# Editing a nanobody against a toluene tolerance protein

The target was a bacterial toluene tolerance protein, possibly a single domain of it. The site examined was largely helical, mixing aliphatic and aromatic side chains with charged and polar ones.

Target sequence: MISNYHRRMIMKRTLICLTAFGLLLSSGVQAMPGYGHSPAYRGGAATMQQEVGPGMILREGVTKLLKFMRQSDQQNPQKIAAFLETEIAPYFDFDYMADWAAGPMKRYMTEQQKAELGQQVKELLLGTLAKRLGDYNNQDVRFYRPRSSGRNEVKVRVGILQAGGYPANIDFRFYRSESGWKVFDVAANGNSALAYYRQHFSSKMRSQSPNRGYRR

Starting nanobody: DVQLVESGGGLVQPGGSLRLSCAYSGSTYSLFYMDWYRQAPGKERELVAGIYLYSVSGADSTNYADSVKGRFTISRDSAKNTVYLQMNSLKPEDTAVYYCNAYDPDFLSPKDYWGQGTQVTVSS

This is the structural model for those sequences.
Amino acid sequence: MISNYHRRMIMKRTLICLTAFGLLLSSGVQAMPGYGHSPAYRGGAATMQQEVGPGMILREGVTKLLKFMRQSDQQNPQKIAAFLETEIAPYFDFDYMADWAAGPMKRYMTEQQKAELGQQVKELLLGTLAKRLGDYNNQDVRFYRPRSSGRNEVKVRVGILQAGGYPANIDFRFYRSESGWKVFDVAANGNSALAYYRQHFSSKMRSQSPNRGYRR
Amino acid sequence: DVQLVESGGGLVQPGGSLRLSCAYSGSTYSLFYMDWYRQAPGKERELVAGIYLYSVSGADSTNYADSVKGRFTISRDSAKNTVYLQMNSLKPEDTAVYYCNAYDPDFLSPKDYWGQGTQVTVSS
Repeated sequence: MISNYHRRMIMKRTLICLTAFGLLLSSGVQAMPGYGHSPAYRGGAATMQQEVGPGMILREGVTKLLKFMRQSDQQNPQKIAAFLETEIAPYFDFDYMADWAAGPMKRYMTEQQKAELGQQVKELLLGTLAKRLGDYNNQDVRFYRPRSSGRNEVKVRVGILQAGGYPANIDFRFYRSESGWKVFDVAANGNSALAYYRQHFSSKMRSQSPNRGYRR
Repeated sequence: DVQLVESGGGLVQPGGSLRLSCAYSGSTYSLFYMDWYRQAPGKERELVAGIYLYSVSGADSTNYADSVKGRFTISRDSAKNTVYLQMNSLKPEDTAVYYCNAYDPDFLSPKDYWGQGTQVTVSS
């Protein structure tokens, strides 16, 4: 019997940026002057003025999140988890994310297995957010103009302002579902949650497979 | 950093039982995956059992290697910051050093933490 344990990806080159991301969500960074952006962003495309779309949805979600972190005991993991489940999770389409994370394997999955994968993706993403929000300390947030990033896909960037450095940028990818625009990915410093989950679940499924005539 | 300490290993006869413990401490909020691995002499380290320690749904999720299903049970006591591996119906093939692993699947900074290991020996 051959047991295949996949090595986890080591993302050493993002260590510094990951520290800044966590600190910006949870540290005592005050608003910084001069992070207002160029007039080009204020000259907004007509599409922004004509649609209630991902930009406004993201602003609503982030505002809700920041309000919660100011009003509550930020160190209570159960309160954070309950808030994320009820107020933040609906902005995401975890079933869509699970489809993408499953990749080629989705053709061999039952609807129940897909729903279970969706639940696991939700637990990982919201759990990661809960962990990092435990250290939130009222940092200012900048919203950037939404940008088309593919068919039925829009990316919205948020900058988290930090003392003495560059903003930490977080990208939210939206797709248009039948119930409206939904978030299906979050990325920071080039690291996509969805790409990571695809790798993560692919590795776990292979480690649980029976031995097959494997070469190498 | 998270620190993990295993205990409960020892010598046991075939068919016997042991309960391993993994106490965790350190500067972490909550860990999603707590796993037991084992490594027999001359073999690669293999996953034995895993449990999610933090869940938005409020229910633990567990998994097991095929070789231990029905004999081993992973569980946790969050009040004591401890994960257990109950090992029943032990076989000589279960002889190995057992390691506790905590894995944080934070896509921005994935981290592994390992204990020092505890020896389990199953022999007559």

Every structure and every effect on binding was computed, and none was measured. Numbering runs sequentially along each chain rather than by an antibody scheme. Each mutant was made from the running best, and its edits were discarded unless stated otherwise.

## Y to F at position 52, Y to S at 54, S to N at 109

The binder's Y52 and Y54 lay in CDR2 and S109 in CDR3, with no reliably modelled partners. Once these edits were introduced, the predicted interaction strengthened greatly, and the mutant became the running best. F52 rested against target E123 and L124, while S54 grazed target E123 and N109 grazed target R132. Less bulk may have let CDR2 settle against the helix, though no edit was tested alone.

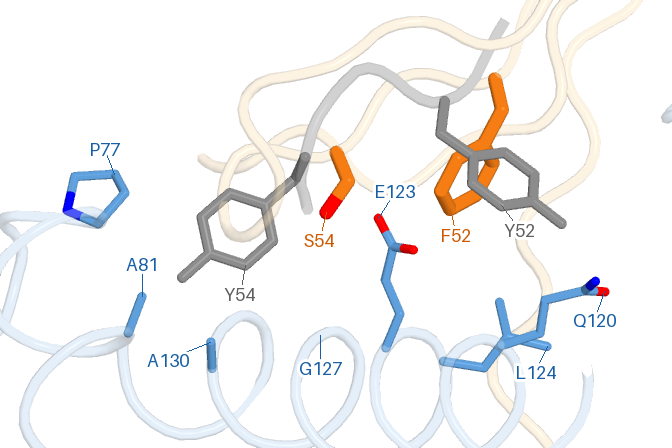
Y to F at position 52 and Y to S at 54 (old side chains gray, new orange), with target Q120, E123 and L124 in blue. In every panel, a dashed line is a polar contact in that particular model; a bond that most other predictions lack is treated as absent in the text.

## I to G at position 51, Y to F at 103, P to M at 110

In CDR3, Y103 hydrogen-bonded to target Y196 and P110 leaned on the same residue; CDR2's I51 had no consistent partner. The edits rendered the modelled binder far less sticky. In a different pose, F103 met target L124, Y196, Y197 and H200, and M110 met target N191 and Y196. The lost hydrogen bond or a glycine-loosened CDR2 could have been responsible.

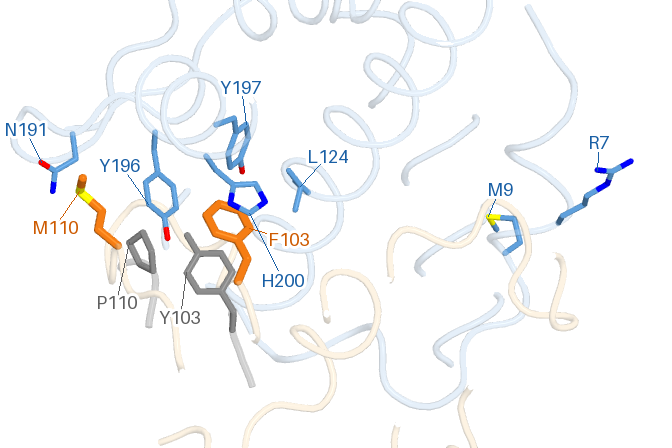
Y to F at position 103 and P to M at 110, with target N191, Y196 and H200.

## F to Y at position 52, S to Y at 54, L to V at 108, N to D at 109

Binder F52 and S54 bordered target E123, while L108 and N109 adjoined target R132. With these edits, the binder appeared to bind less tightly in the prediction. The pose shifted: V108 added target L18, D109 brushed target K12, R13 and R132, and binder F107 left target N191 and S192. The restored tyrosines may have displaced the loops.

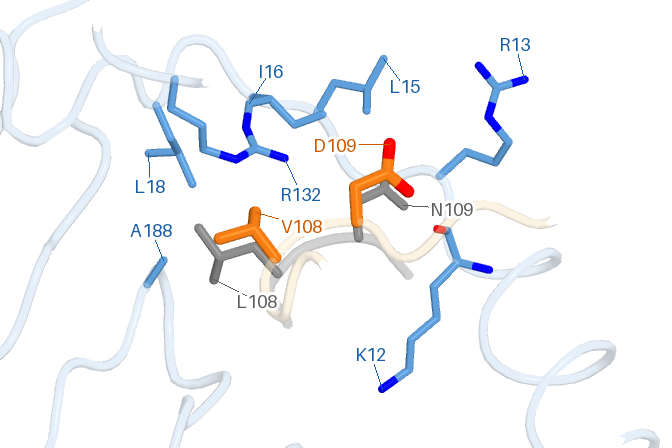
L to V at position 108 and N to D at 109, with target L18, R132 and A188.

## S to R at position 54, S to Y at 57, F to M at 107

Both CDR2 serines touched target E123, and CDR3's F107 lay across target V186, N191, S192, A193 and Y196. Prediction placed this mutant far below the running best. No dependable pose emerged, perhaps because flexible methionine replaced a broad ring, or because the larger residues crowded CDR2.

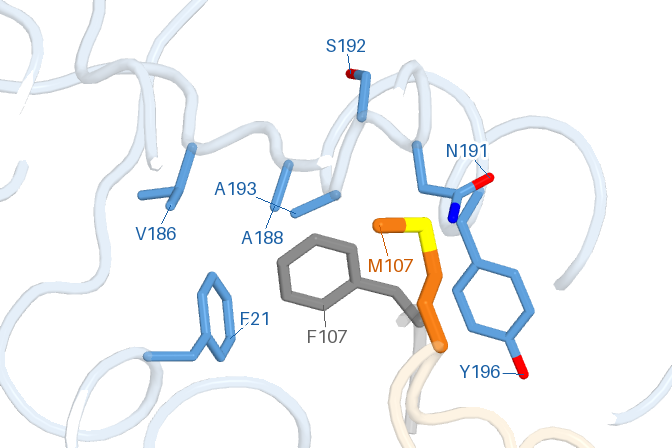
F to M at position 107, overlaid on the earlier pose, with target V186, A193 and Y196.

## D to F at position 35, S to G at 54, D to E at 112

CDR3's D112 formed a salt bridge with target R216, binder S54 skimmed target E123, and CDR1's D35 lacked a regular contact. The complex bearing these edits was predicted to be much looser. Its arrangement was too uncertain to reveal a cause.

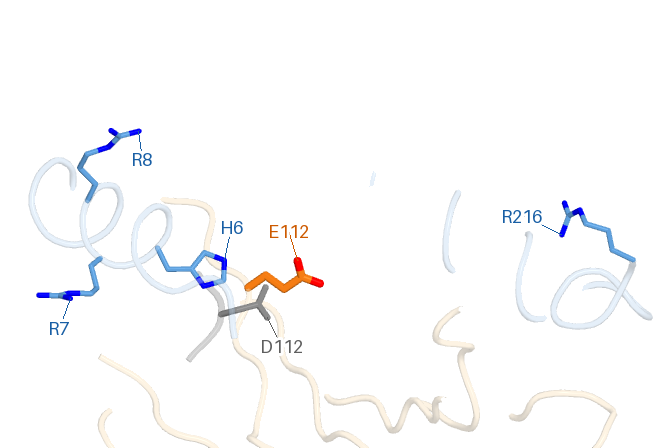
D to E at position 112, with target R216.

## V to S at position 56

CDR2's V56 sat against target L126. With serine there, predicted binding went up, and the edit was kept. S56 lightly touched target Q119 and E123 in a shifted pose. Binder F32 gained target E123 and L124, binder Y33 hydrogen-bonded to target Q120, and binder L31 left target G127 and T128. A small polar residue probably suited these polar neighbours and let the loops reseat.

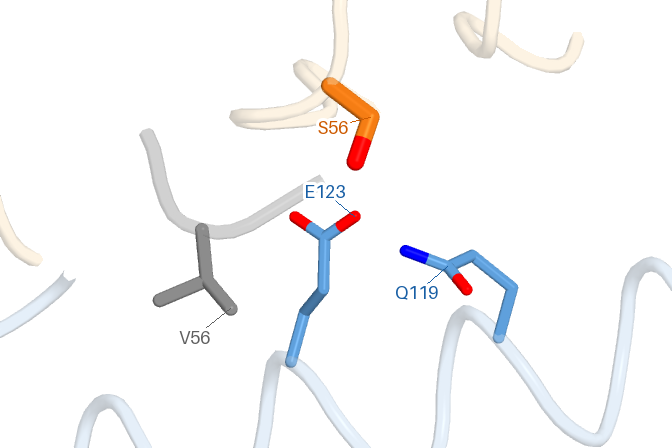
V to S at position 56, with the old binder overlaid on the new pose beside target Q119 and E123.

## S to R at position 30, F to W at 52, N to Y at 101 and 109

Binder F52 rested on target Q120 and E123. In CDR3, N101 grazed target H6 and N109 grazed target R132, while CDR1's S30 had no lasting partner. Once the edits were made, the predicted interaction weakened sharply, leaving no credible pose. All four side chains grew, so crowding was plausible.

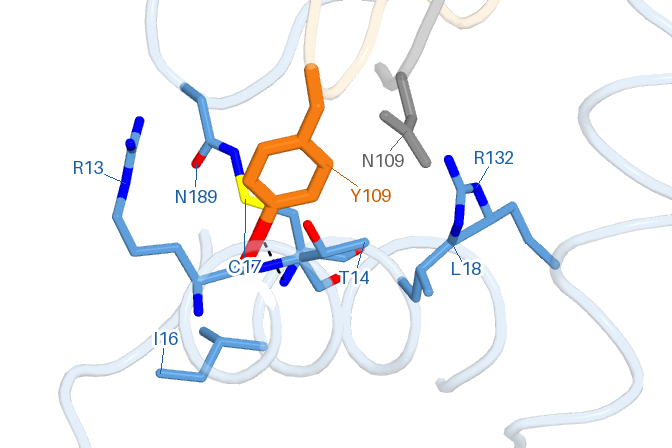
N to Y at position 109, with target L18, R132 and N189.

## Y to D at position 29, F to N at 32, S to T at 57, P to L at 105

In CDR1, Y29 hydrogen-bonded to the backbone of target K131, and F32 covered target E123 and L124. Binder P105 met target L124, Y196 and H200, while binder S57 was now unengaged. The edits made the modelled binder stickier and were carried forward.

L105 kept proline's partners and N32 kept target L124, while D29 and T57 made no steady contact. Elsewhere, binder F52 regained target L124. Leucine may have filled its largely hydrophobic patch better, but its share was not isolated.

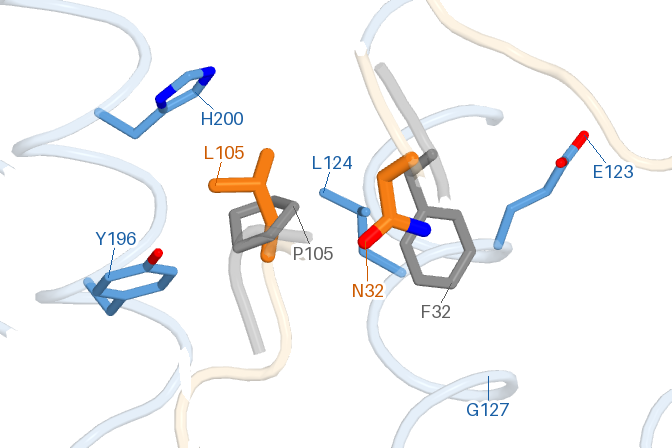
P to L at position 105 and F to N at 32, with target L124, Y196 and H200.

## S to G at position 30, L to I at 31, Y to N at 103

Binder Y103 touched target H6 and H200 and hydrogen-bonded to target K204. In CDR1, S30 brushed target K131 and L31 had no regular partner. With these edits, the binder was predicted to bind more tightly and became the running best.

G30 still brushed target K131, and neither I31 nor N103 held a contact. However, binder F107 gained target L125, and framework A65 gained target Q208. Removing the large ring may have let other surfaces approach.

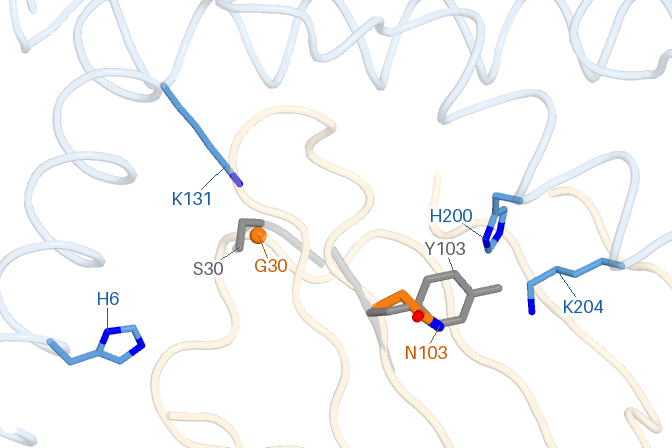
Y to N at position 103 and S to G at 30, with target K131, H200 and K204.

## F to G at position 52, S to M at 54, D to N at 106

CDR3's D106 hydrogen-bonded to target T128 and formed salt bridges with target K131 and R132. Binder F52 covered target Q120, E123 and L124, and binder S54 now hydrogen-bonded to that glutamate. The mutant fell far below the running best in the prediction, with no trustworthy pose. Losing the charge, the ring or the hydroxyl could each have contributed.

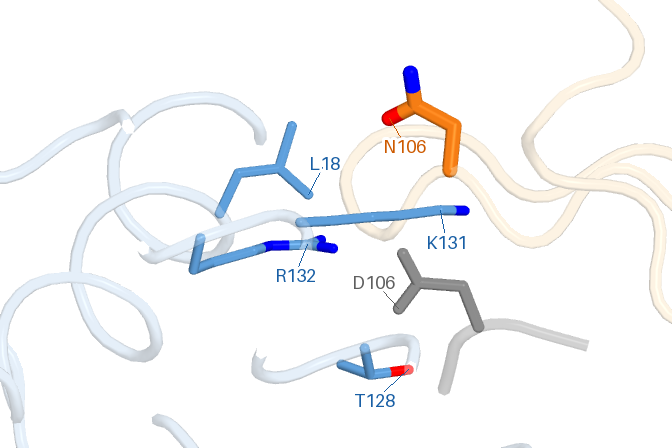
D to N at position 106, overlaid on the earlier pose, with target T128, K131 and R132.

## S to E at position 54

Binder S54 donated a hydrogen bond to target E123. The modelled complex bearing glutamate was likely much looser than with the running best. E54 put a negative charge beside that acid, the pose shifted, and framework contacts with target E116 and Q208 were lost. Repulsion replacing a hydrogen bond was the likely cause.

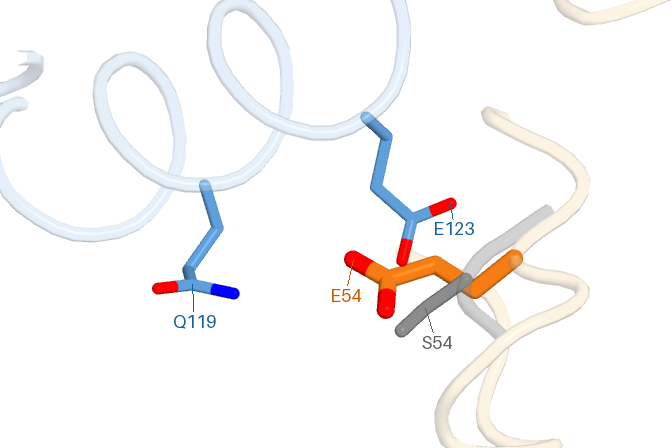
S to E at position 54, with target Q119 and E123.

## F to Q at position 52, S to N at 55, S to I at 56, F to A at 107

All three CDR2 residues touched target E123, S55 through hydrogen bonds, while binder F107 occupied the patch around target V186 and Y196. Predicted binding went steeply down, and the binder could not be reliably placed. Removing two aromatic rings probably sacrificed much hydrophobic packing, though the serine edits may also have mattered.

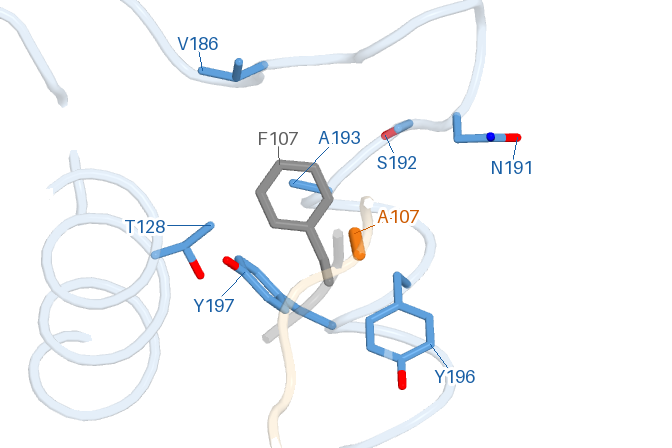
F to A at position 107, with target V186, A193 and Y196.

## F to Y at position 52, S to Y at 54, L to P at 105 and 108

Binder F52 and S54 engaged target E123. In CDR3, L105 met target L124, Y196 and H200, and L108 met target F21, T128 and R132. Once these edits were introduced, the computed interaction weakened greatly and the pose became uncertain. Tyrosines may have crowded CDR2, while prolines could have constrained CDR3.

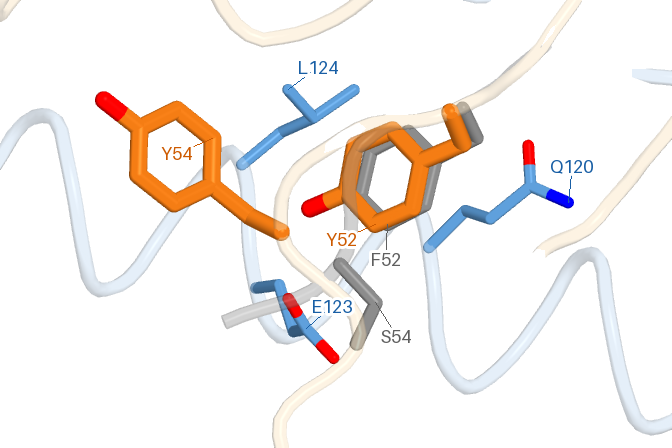
F to Y at position 52 and S to Y at 54, overlaid on the earlier pose, with target Q120, E123 and L124.

## S to T at position 56

Binder S56 only skimmed target E123. Threonine left the modelled binder about as sticky as before, and serine was retained. T56 pressed against that glutamate and hydrogen-bonded to it, but binder S55 lost a hydrogen bond there, suggesting an even exchange.

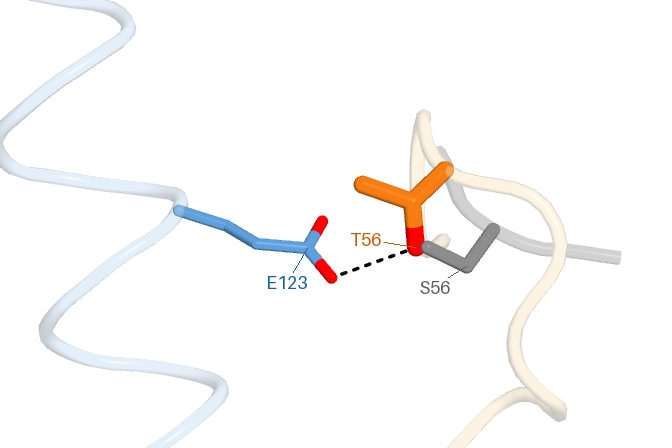
S to T at position 56, with target E123.

## G to Y at position 30, D to I at 35, F to Y at 107

In CDR1, D35 now formed a salt bridge with target K204, and G30 grazed target K131. Binder F107 lay among target L125, V186 and Y196. With the edits, the binder was expected to bind far less tightly and had no convincing pose. Isoleucine could not keep the salt bridge, and a hydroxyl at 107 may have suited its nonpolar surroundings poorly.

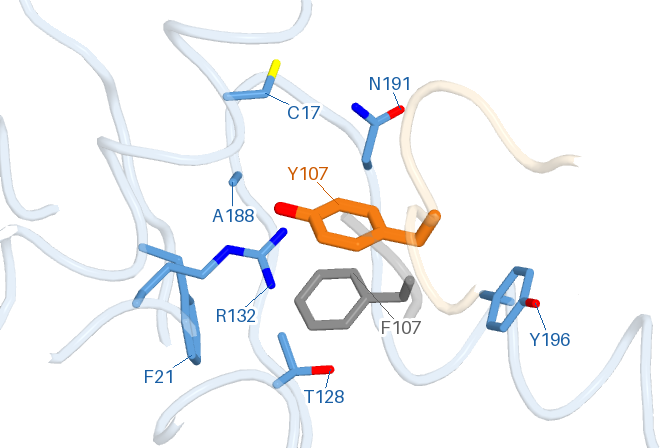
F to Y at position 107, overlaid on the earlier pose, with target T128, N191 and Y196.

## F to Y at position 52, L to Q at 105, P to V at 110

Binder F52 and L105 shared target L124, while binder L105 and P110 shared target Y196. Computation placed the mutant far below the running best, without a settled pose. Polar groups on this hydrophobic surface may have had to shed water without gaining partners.

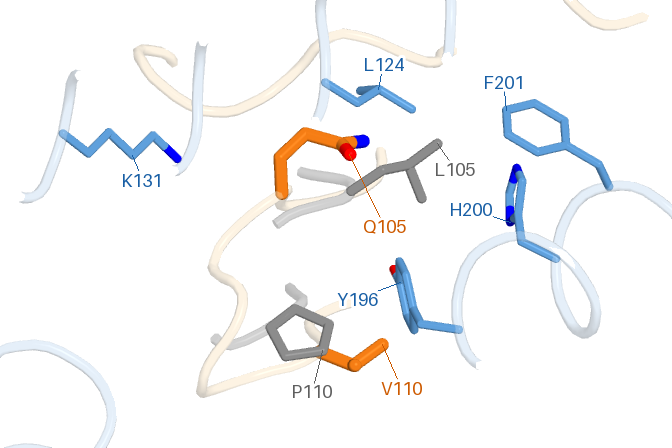
L to Q at position 105 and P to V at 110, overlaid on the earlier pose, with target L124, Y196 and H200.

## D to Y at position 35, F to L at 52, F to Y at 107, L to Q at 108

Binder D35 paired with target K204, while F52, F107 and L108 touched target L124, L125 and F21 respectively, among others. The resulting complex was predicted to be much looser.

L52 kept phenylalanine's partners, and Y35 traded the salt bridge for packing and a hydrogen bond to target H200. Y107 lost target L125, T128 and V186, and Q108 touched only target A188. Poorer CDR3 packing and the missing charge pair probably outweighed the gains.

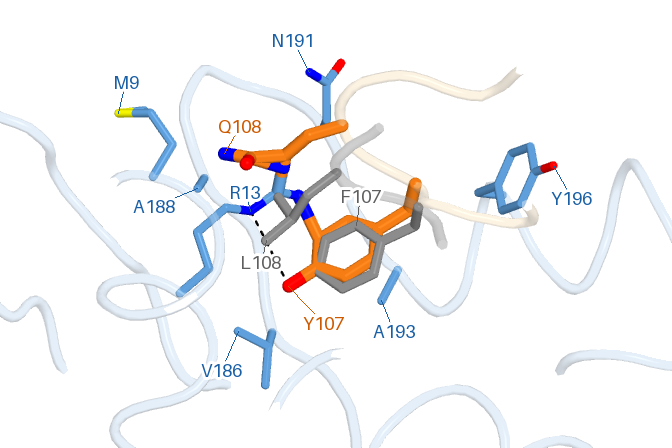
F to Y at position 107 and L to Q at 108, with target A188, N191 and Y196.

## What the target wants from a binder

The best design overall arose when G30, I31 and N103 joined the edits already kept, and it was predicted to bind far better than the start.

Final sequence: DVQLVESGGGLVQPGGSLRLSCAYSGSTDGINYMDWYRQAPGKERELVAGIFLSSSTGADSTNYADSVKGRFTISRDSAKNTVYLQMNSLKPEDTAVYYCNANDLDFLNPKDYWGQGTQVTVSS

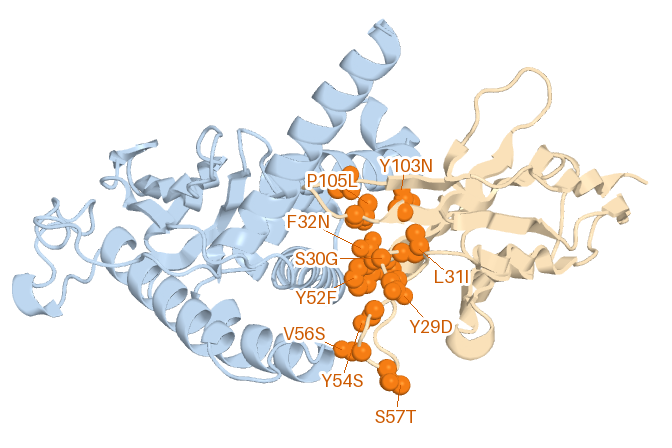
The whole final complex, with the target pale blue, the binder pale orange and side chains differing from the start as orange spheres.

The predictions favored a hydrophobic CDR3, with L105, F107 and L108 spread over target F21, L124, L125, V186 and Y196. Binder acids met the nearby bases: D104 paired with target K131, D106 with target K131 and R132, and D35 with target K204. Framework L47, S61, N63, A65 and D66 extended the interface along target E116, Q120, K204, Q208 and S209.

In CDR2, they favored phenylalanine at 52 and small hydroxyl-bearing residues around target E123, namely serine at 54 and 55 and either serine or threonine at 56.

They disfavored glutamate at binder position 54, along with combinations that enlarged that residue, replaced F52 or F107, made 105 or 108 polar, or removed the charge at 35 or 106. Only positions 54 and 56 were edited alone, so the other preferences remained inferences from contacts and grouped edits.